Fitting a nanobody to a GIY-YIG domain

An exposed β-strand offers backbone hydrogen bonds, but a binder that pairs with it must also accommodate the hydrophobic and charged side chains nearby. That is the problem posed by this site on a GIY-YIG domain-containing protein from Bacteroidota, and the binder here is a nanobody.

Target sequence: MPYLVYILYSEKLNRFYVGTTDDAERRLLEHNTAHYQDAYTVKGIPWTIYLTIACTNSEQAYKLERFVKKMKSSVFIQKLKDVPGVLESVLAKI

Starting nanobody: EVQLVESGGGLVQPGGSLRLSCAASGFTIRYYAMSWVRQAPGKGLEWIGRIDFNGNTNYNPSLESLVTISRDNSKNTLYLQMNSLRAEDTATYYCARNLINVPGSRGPGYMGVWGQGTTVTVSS

The predicted pose of the binder on its target:
């Protein structure tokens, strides 16, 4: 069961990818090998892990993933990394 | 349920060495960032270091020469090796699972799950 939200960054596209997983290193490898990816994510290779978030259960992970995707904001993703309290505030809303 | 249980604390003489263990249950440590944190009597929390899910370690610069964090994924156990211990290293030592992990970052980040702690006393 996936308890991690992972966020990848592509320097090539200057864009983020958000997903859920139980193994962030495996998912990073999958993103960078193109065997299991759509055309959009292939354009962004190479991807790097920007951050991961260890949720308490898979329901929280899926809710957090959905919330971050709905925001459609690279600035928001940067705040998750850089600004204390932002992640906790988001977890309280979902 | 997710649990972390530290062990290996006790009384040690100055200059001595000690290895602490942290047994994890309810999750597989290999997929998470894990930290060691300590609290001396009457003081605040001091982050010791972290091992990332890829095995890379990052340490508090003030402690880096004295400590080594490792793990044994087959035993689901995190370790803290401490050397050249001094009276000021007397503290309760906690392991924790990080809430957020930025690979390669320096500094504590946030902890989401804590152990109960094990006490180390460095005394003549």

Numbering runs sequentially along each chain and follows no antibody scheme. At the start, the binder's CDR3 pairs with the target strand at T52 and A54, while CDR1 and CDR2 lie near the target's acidic D22, D23 and E25. Each round changes the parent sequence, meaning the best design so far. Structures and outcomes alike are computed: a prediction of the interface, not an assay, settles each comparison.

1. Y110→S shortens a CDR3 residue whose ring rests on target P84. In comparison to the parent sequence, the binder carrying it shows a large loss of predicted affinity. The variant cannot be placed reliably on the target, which suggests that the starting design depends on this ring.

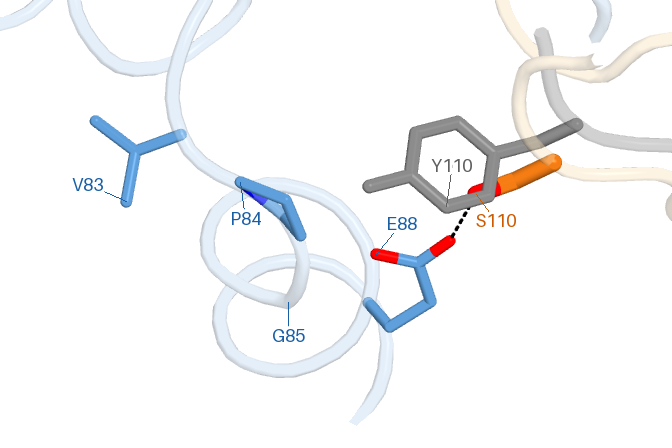
Binder Y110→S near target P84 and E88, with the old side chain gray, the new one orange and target residues blue. These views use one predicted model apiece and draw its polar contacts as dashes; the text goes by what most predictions agree on, which may be fewer bonds.

2. P103→E replaces a CDR3 proline that lies against target I49. Were the binder to take on this change, the predicted result would be a severe loss of binding. No dependable pose emerges. Glutamate probably suits the hydrophobic contact poorly, and it also lifts proline's restraint on the loop.

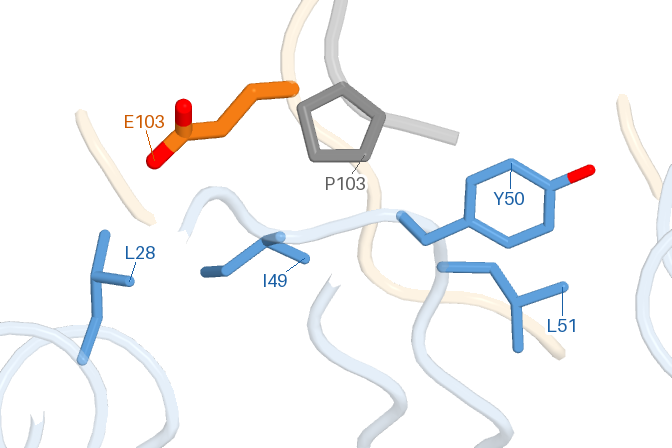
Binder P103→E, laid onto the parent's pose, near target I49, Y50 and L51.

3. N101→L alters a CDR3 residue whose backbone hydrogen-bonds to that of target T52. For this variant, predicted affinity relative to the parent sequence falls sharply. Its placement is uncertain, and since leucine has the same backbone groups, the original contact does not explain the loss.

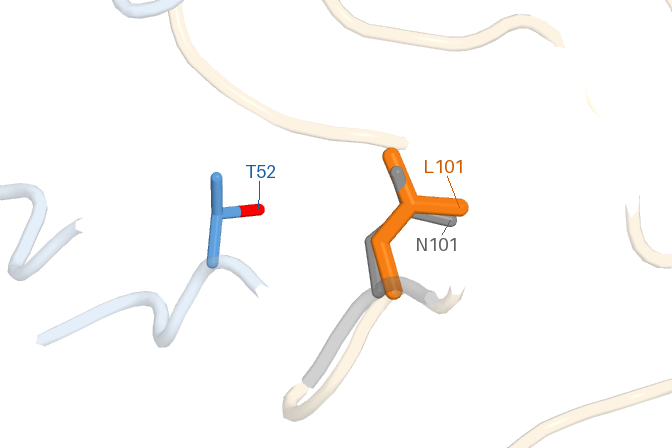
Binder N101→L beside target T52.

4. Y110→L puts an aliphatic side chain where the binder's ring meets target P84. Modelled binding strength seems far lower than for the parent sequence, and the complex is poorly defined. With serine also failing, hydrophobicity alone appears unable to replace tyrosine in this background.

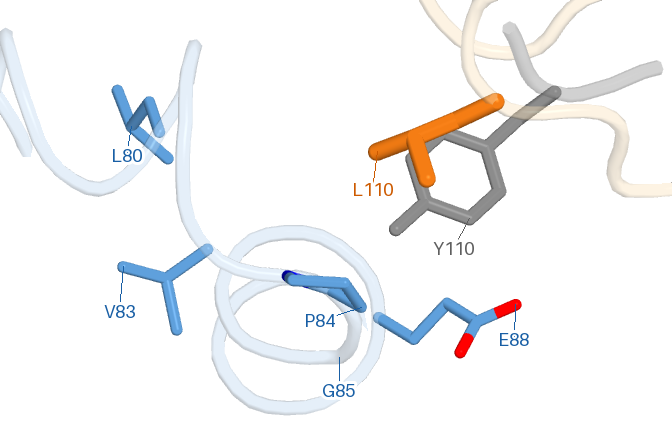
Binder Y110→L near target V83, P84 and E88.

5. Y31→R and N101→Y come together. In CDR1, Y31 lies against target D22 and D23, while N101 pairs with target T52. Compared with the parent sequence, the binder carrying both shows a gain in predicted affinity, and both are kept. R31 forms salt bridges with the aspartates and Y101 preserves the backbone bond, although binder F53 loses touch with target T52. Charge complementarity is a plausible cause, but neither change can be credited alone.

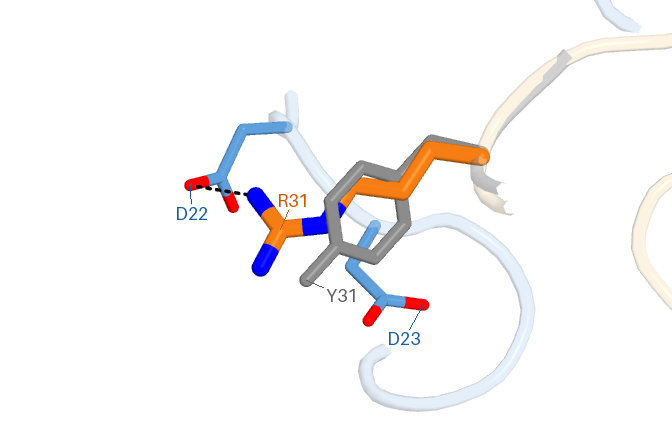
Binder Y31→R beside target D22 and D23.

6. Y110→S removes the ring against target P84, now in the new parent sequence. The predicted result is an improvement in binding, and serine is carried forward. S110 only grazes target E88, too little to explain the reversal from round 1. The changes at 31 and 101 may have made the ring dispensable: a substitution's effect depends on the sequence around it.

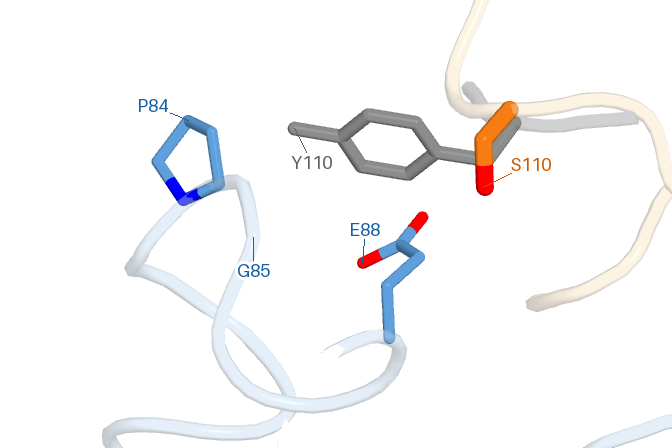
Binder Y110→S near target P84, G85 and E88.

7. R31→N replaces the arginine that bridges to target D22 and D23. Predicted affinity relative to the parent sequence falls steeply. N31 still touches D23 and hydrogen-bonds to the backbone of D22, but the salt bridges are gone. A small amide seems to make up for neither arginine's charge nor its size.

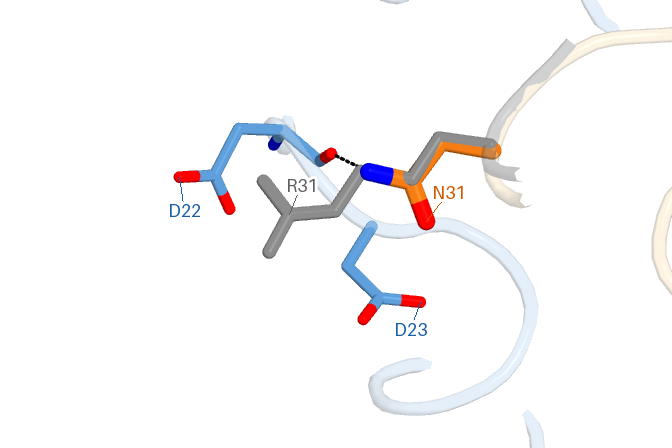
Binder R31→N beside target D22 and D23.

8. P103→N exchanges the proline on target I49 for a neutral, polar residue. Computed binding strength seems much lower than for the parent sequence, with no reliable pose. Because glutamate also fails, the likelier cause is the loss of proline's rigidity or nonpolar surface, rather than charge alone.

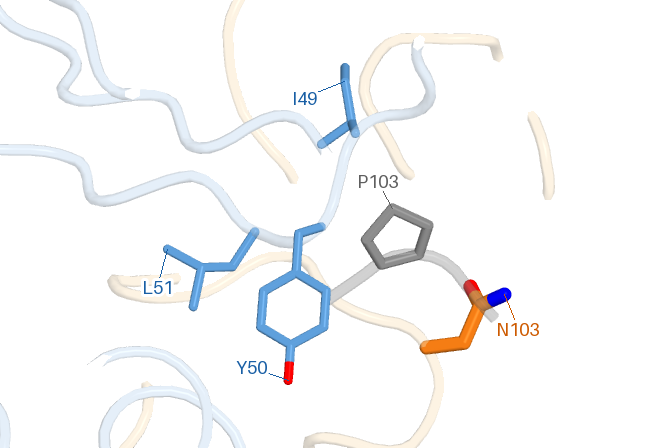
Binder P103→N, laid onto the parent's pose, near target I49, Y50 and L51.

9. V102→Q lengthens a CDR3 residue that leans on target K81. In comparison to the parent sequence, this binder shows a large loss of expected affinity. Its position on the target is unresolved. Valine may fit the hydrocarbon part of the lysine in a way that a polar side chain cannot.

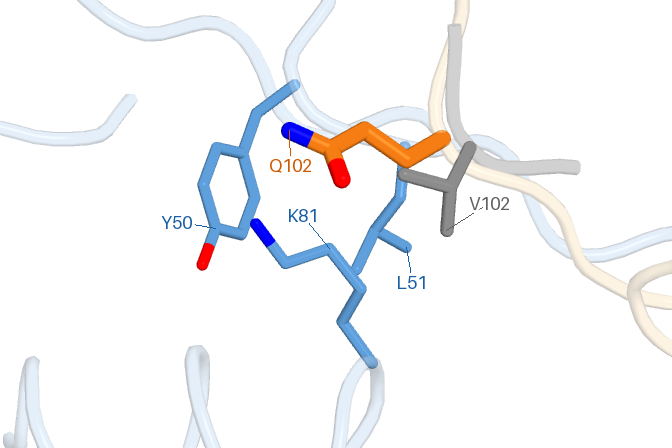
Binder V102→Q near target Y50, L51 and K81.

10. R30→H and P103→W replace a CDR1 arginine salt-bridged to target D23 and E25, and the proline on target I49. Were the binder to take on both, predicted binding would be far weaker. No trustworthy complex results. Losing proline could suffice, given rounds 2 and 8, so the effect of histidine remains unknown.

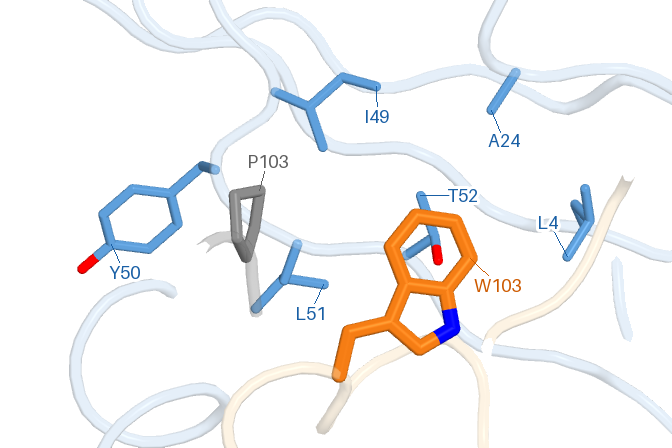
Binder P103→W, laid onto the parent's pose, near target A24, I49 and T52.

11. R31→K changes the cation facing target D22 and D23. It comes with L99→Y in CDR3, where leucine pairs with the backbone of target A54 and nestles against target L87, E88 and L91. Predicted affinity falls far below that of the parent sequence, and the new contacts cannot be assigned. Tyrosine may crowd the helix, or lysine may bridge less well; the pair does not separate these possibilities.

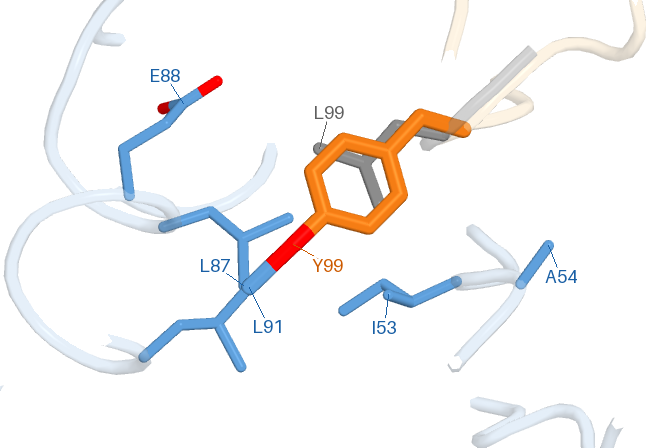
Binder L99→Y near target A54, L87, E88 and L91.

12. N54→Y enlarges a CDR2 residue that now only brushes target E25. Modelled binding strength seems higher than for the parent sequence, and the change is kept. Y54 lies against target E25 and I49, so its ring probably covers surface that asparagine leaves open.

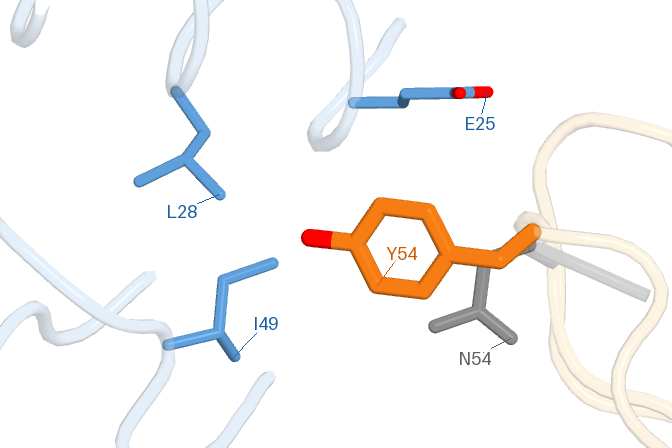
Binder N54→Y near target E25, L28 and I49.

13. Y101→F removes a hydroxyl from the residue paired with target T52, and S110→T adds a methyl to a serine now hydrogen-bonded to target E88. This binder shows essentially no change in predicted affinity, so the parent sequence stays. F101 keeps the backbone bond, T110 scarcely reaches E88, and binder Y54 leaves target I49. Unless the changes offset each other, the hydroxyl at 101 seems to matter little.

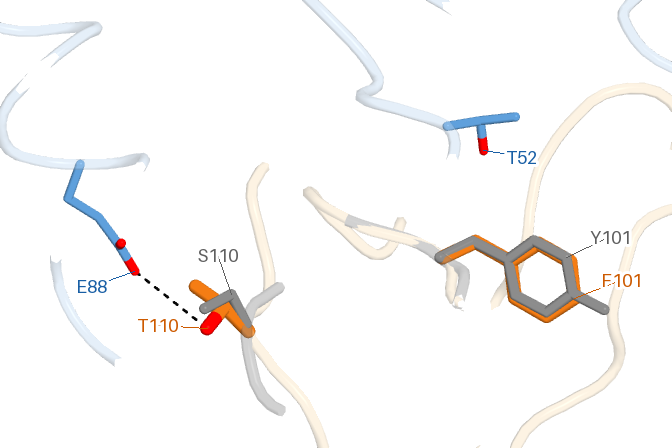
Binder Y101→F and S110→T with target T52 and E88.

14. R31→F puts an uncharged ring in place of the salt bridges to target D22 and D23. Were the binder to take it on, predicted binding would be about the same, and arginine stays. F31 rests on D23, while binder F53 and Y54 lose contact with target E25 and I49, respectively. Read alongside round 7, this suggests that a broad side chain can compensate for the missing charge.

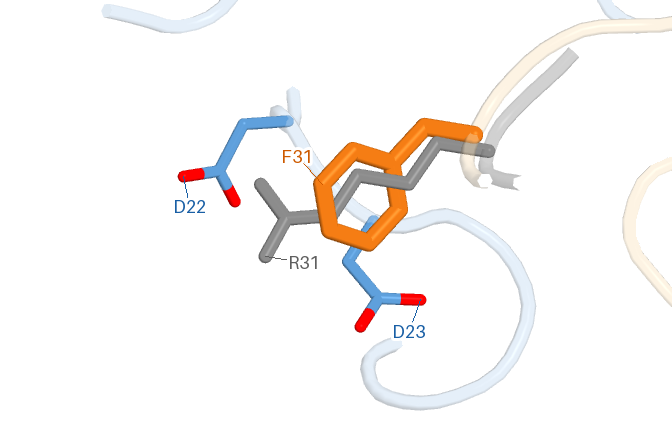
Binder R31→F beside target D22 and D23.

15. V102→T swaps a methyl for a hydroxyl in the residue against target K81. For this variant, predicted affinity relative to the parent sequence falls greatly. T102 still touches K81, so the contacts alone do not explain it. With shape nearly unchanged, the cost of burying a polar group is a reasonable inference, and it fits glutamine too.

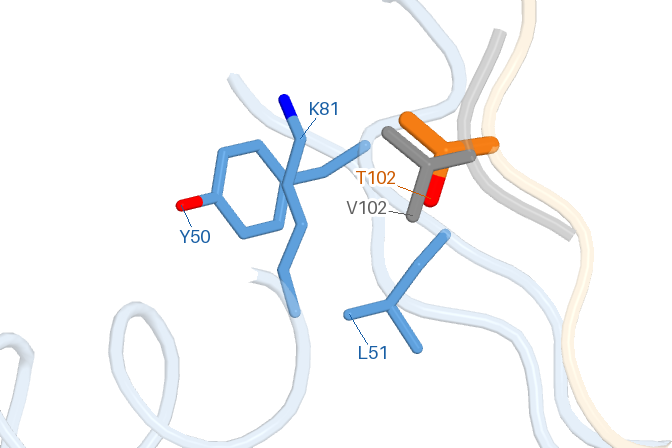
Binder V102→T near target Y50, L51 and K81.

16. F53→N removes a CDR2 ring that sits against target A24, E25, I49 and T52. Computed binding strength seems far lower than for the parent sequence, and no convincing arrangement is found. A small amide probably cannot cover this largely nonpolar patch between helix and strand.

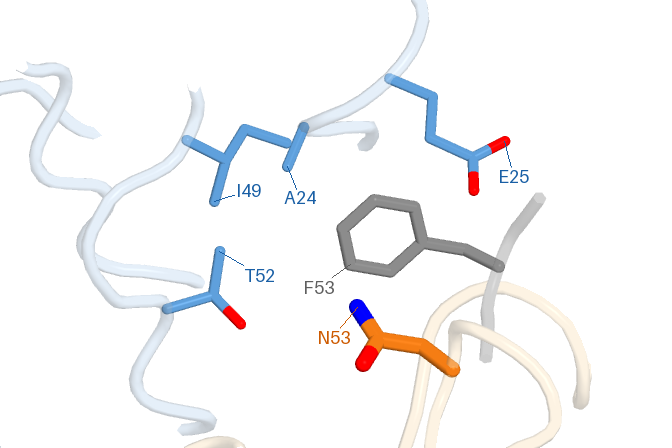
Binder F53→N near target A24, E25, I49 and T52.

17. R31→Y restores the starting residue opposite target D22 and D23, while Y101→G strips the side chain from the residue paired with target T52. Against the parent sequence, this binder shows a large loss of predicted affinity. Its pose is in doubt. Glycine may leave the loop too flexible to pair with the strand, though the change at 31 could also contribute.

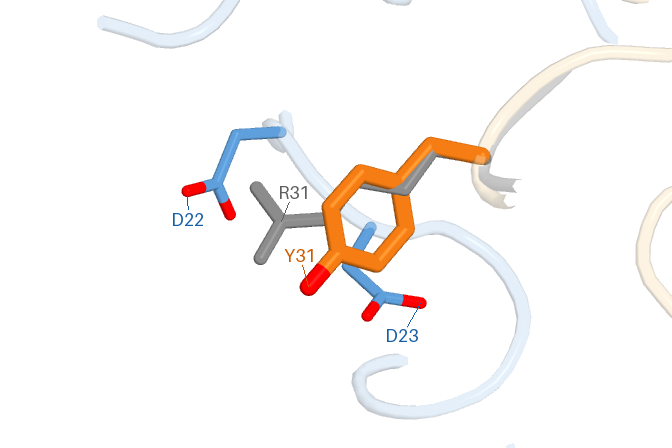
Binder R31→Y, laid onto the parent's pose, beside target D22 and D23.

18. Y32→N shrinks a CDR1 residue lying on target L4 and A54. The predicted result is an improvement in binding, and the change joins the parent sequence. N32 touches and hydrogen-bonds to target Y3. Binder R97, in CDR3, gains contact with target Y3 and A54, while binder Y54 loses target I49. The smaller residue may help both through its own bond and by making room for R97.

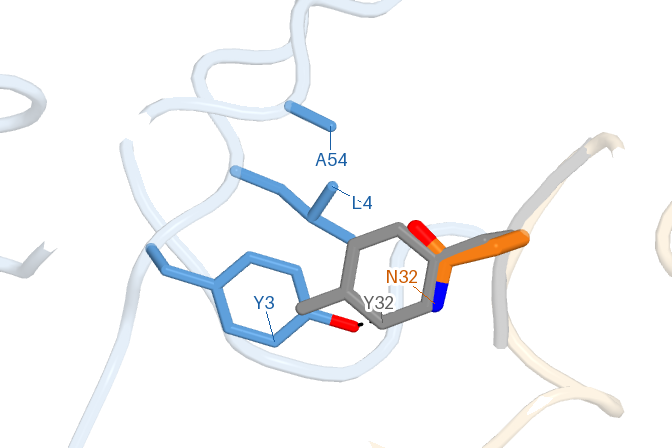
Binder Y32→N near target Y3, L4 and A54.

19. Y101→R puts a charge on the residue paired with target T52, and S110→I replaces the serine hydrogen-bonded to target E88. Predicted affinity relative to the parent sequence falls sharply, leaving no credible pose. Isoleucine cannot make serine's hydrogen bond, and arginine may be a poor substitute for the ring, but either could be responsible.

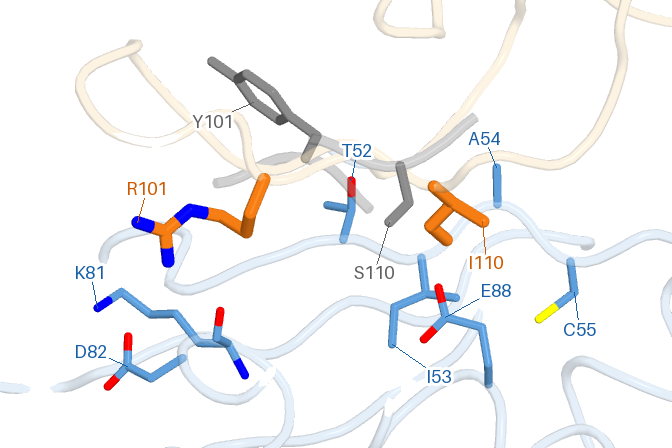
Binder Y101→R and S110→I, laid onto the parent's pose, near target T52, K81 and E88.

The best design is that of round 18, which carries Y31→R, Y32→N, N54→Y, N101→Y and Y110→S. Its interface is modelled with confidence, and it is predicted to bind far better than the starting nanobody.

Final sequence: EVQLVESGGGLVQPGGSLRLSCAASGFTIRRNAMSWVRQAPGKGLEWIGRIDFYGNTNYNPSLESLVTISRDNSKNTLYLQMNSLRAEDTATYYCARNLIYVPGSRGPGSMGVWGQGTTVTVSS

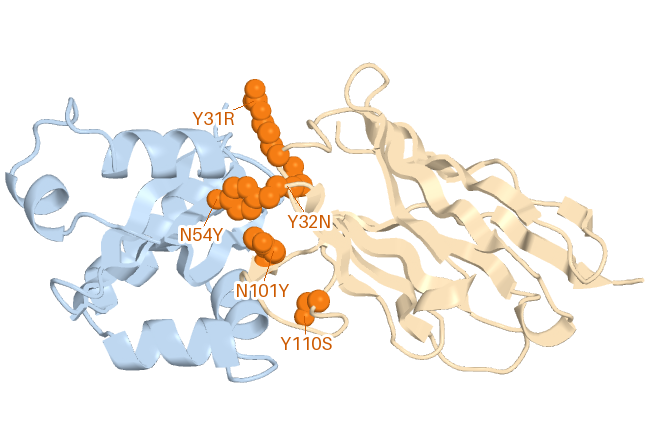
The final complex, with the target pale blue, the binder pale orange and side chains that differ from the start as orange spheres.

The predictions favor a CDR3 that pairs with the target strand, through the backbones of binder 99 and 101 against target A54 and T52. Nonpolar side chains surround this pairing: binder L99 and I100 meet the target helix around L87, V102 meets target K81, and P103 meets target I49. An aromatic residue appears to suit 101. Polar replacements at 102 and loss of proline at 103 are best avoided.

In CDR2, the predictions favor rings, with F53 on target A24 and I49 and Y54 on target E25; a small amide at 53 is costly. In CDR1, position 31 does about equally well with arginine or phenylalanine against target D23, but poorly with asparagine. Asparagine is instead preferred at 32, where it joins binder R97 at target Y3. Serine at 110, facing target E88, is favored only after the changes at 31 and 101, so the tyrosine there should not be given up without that support.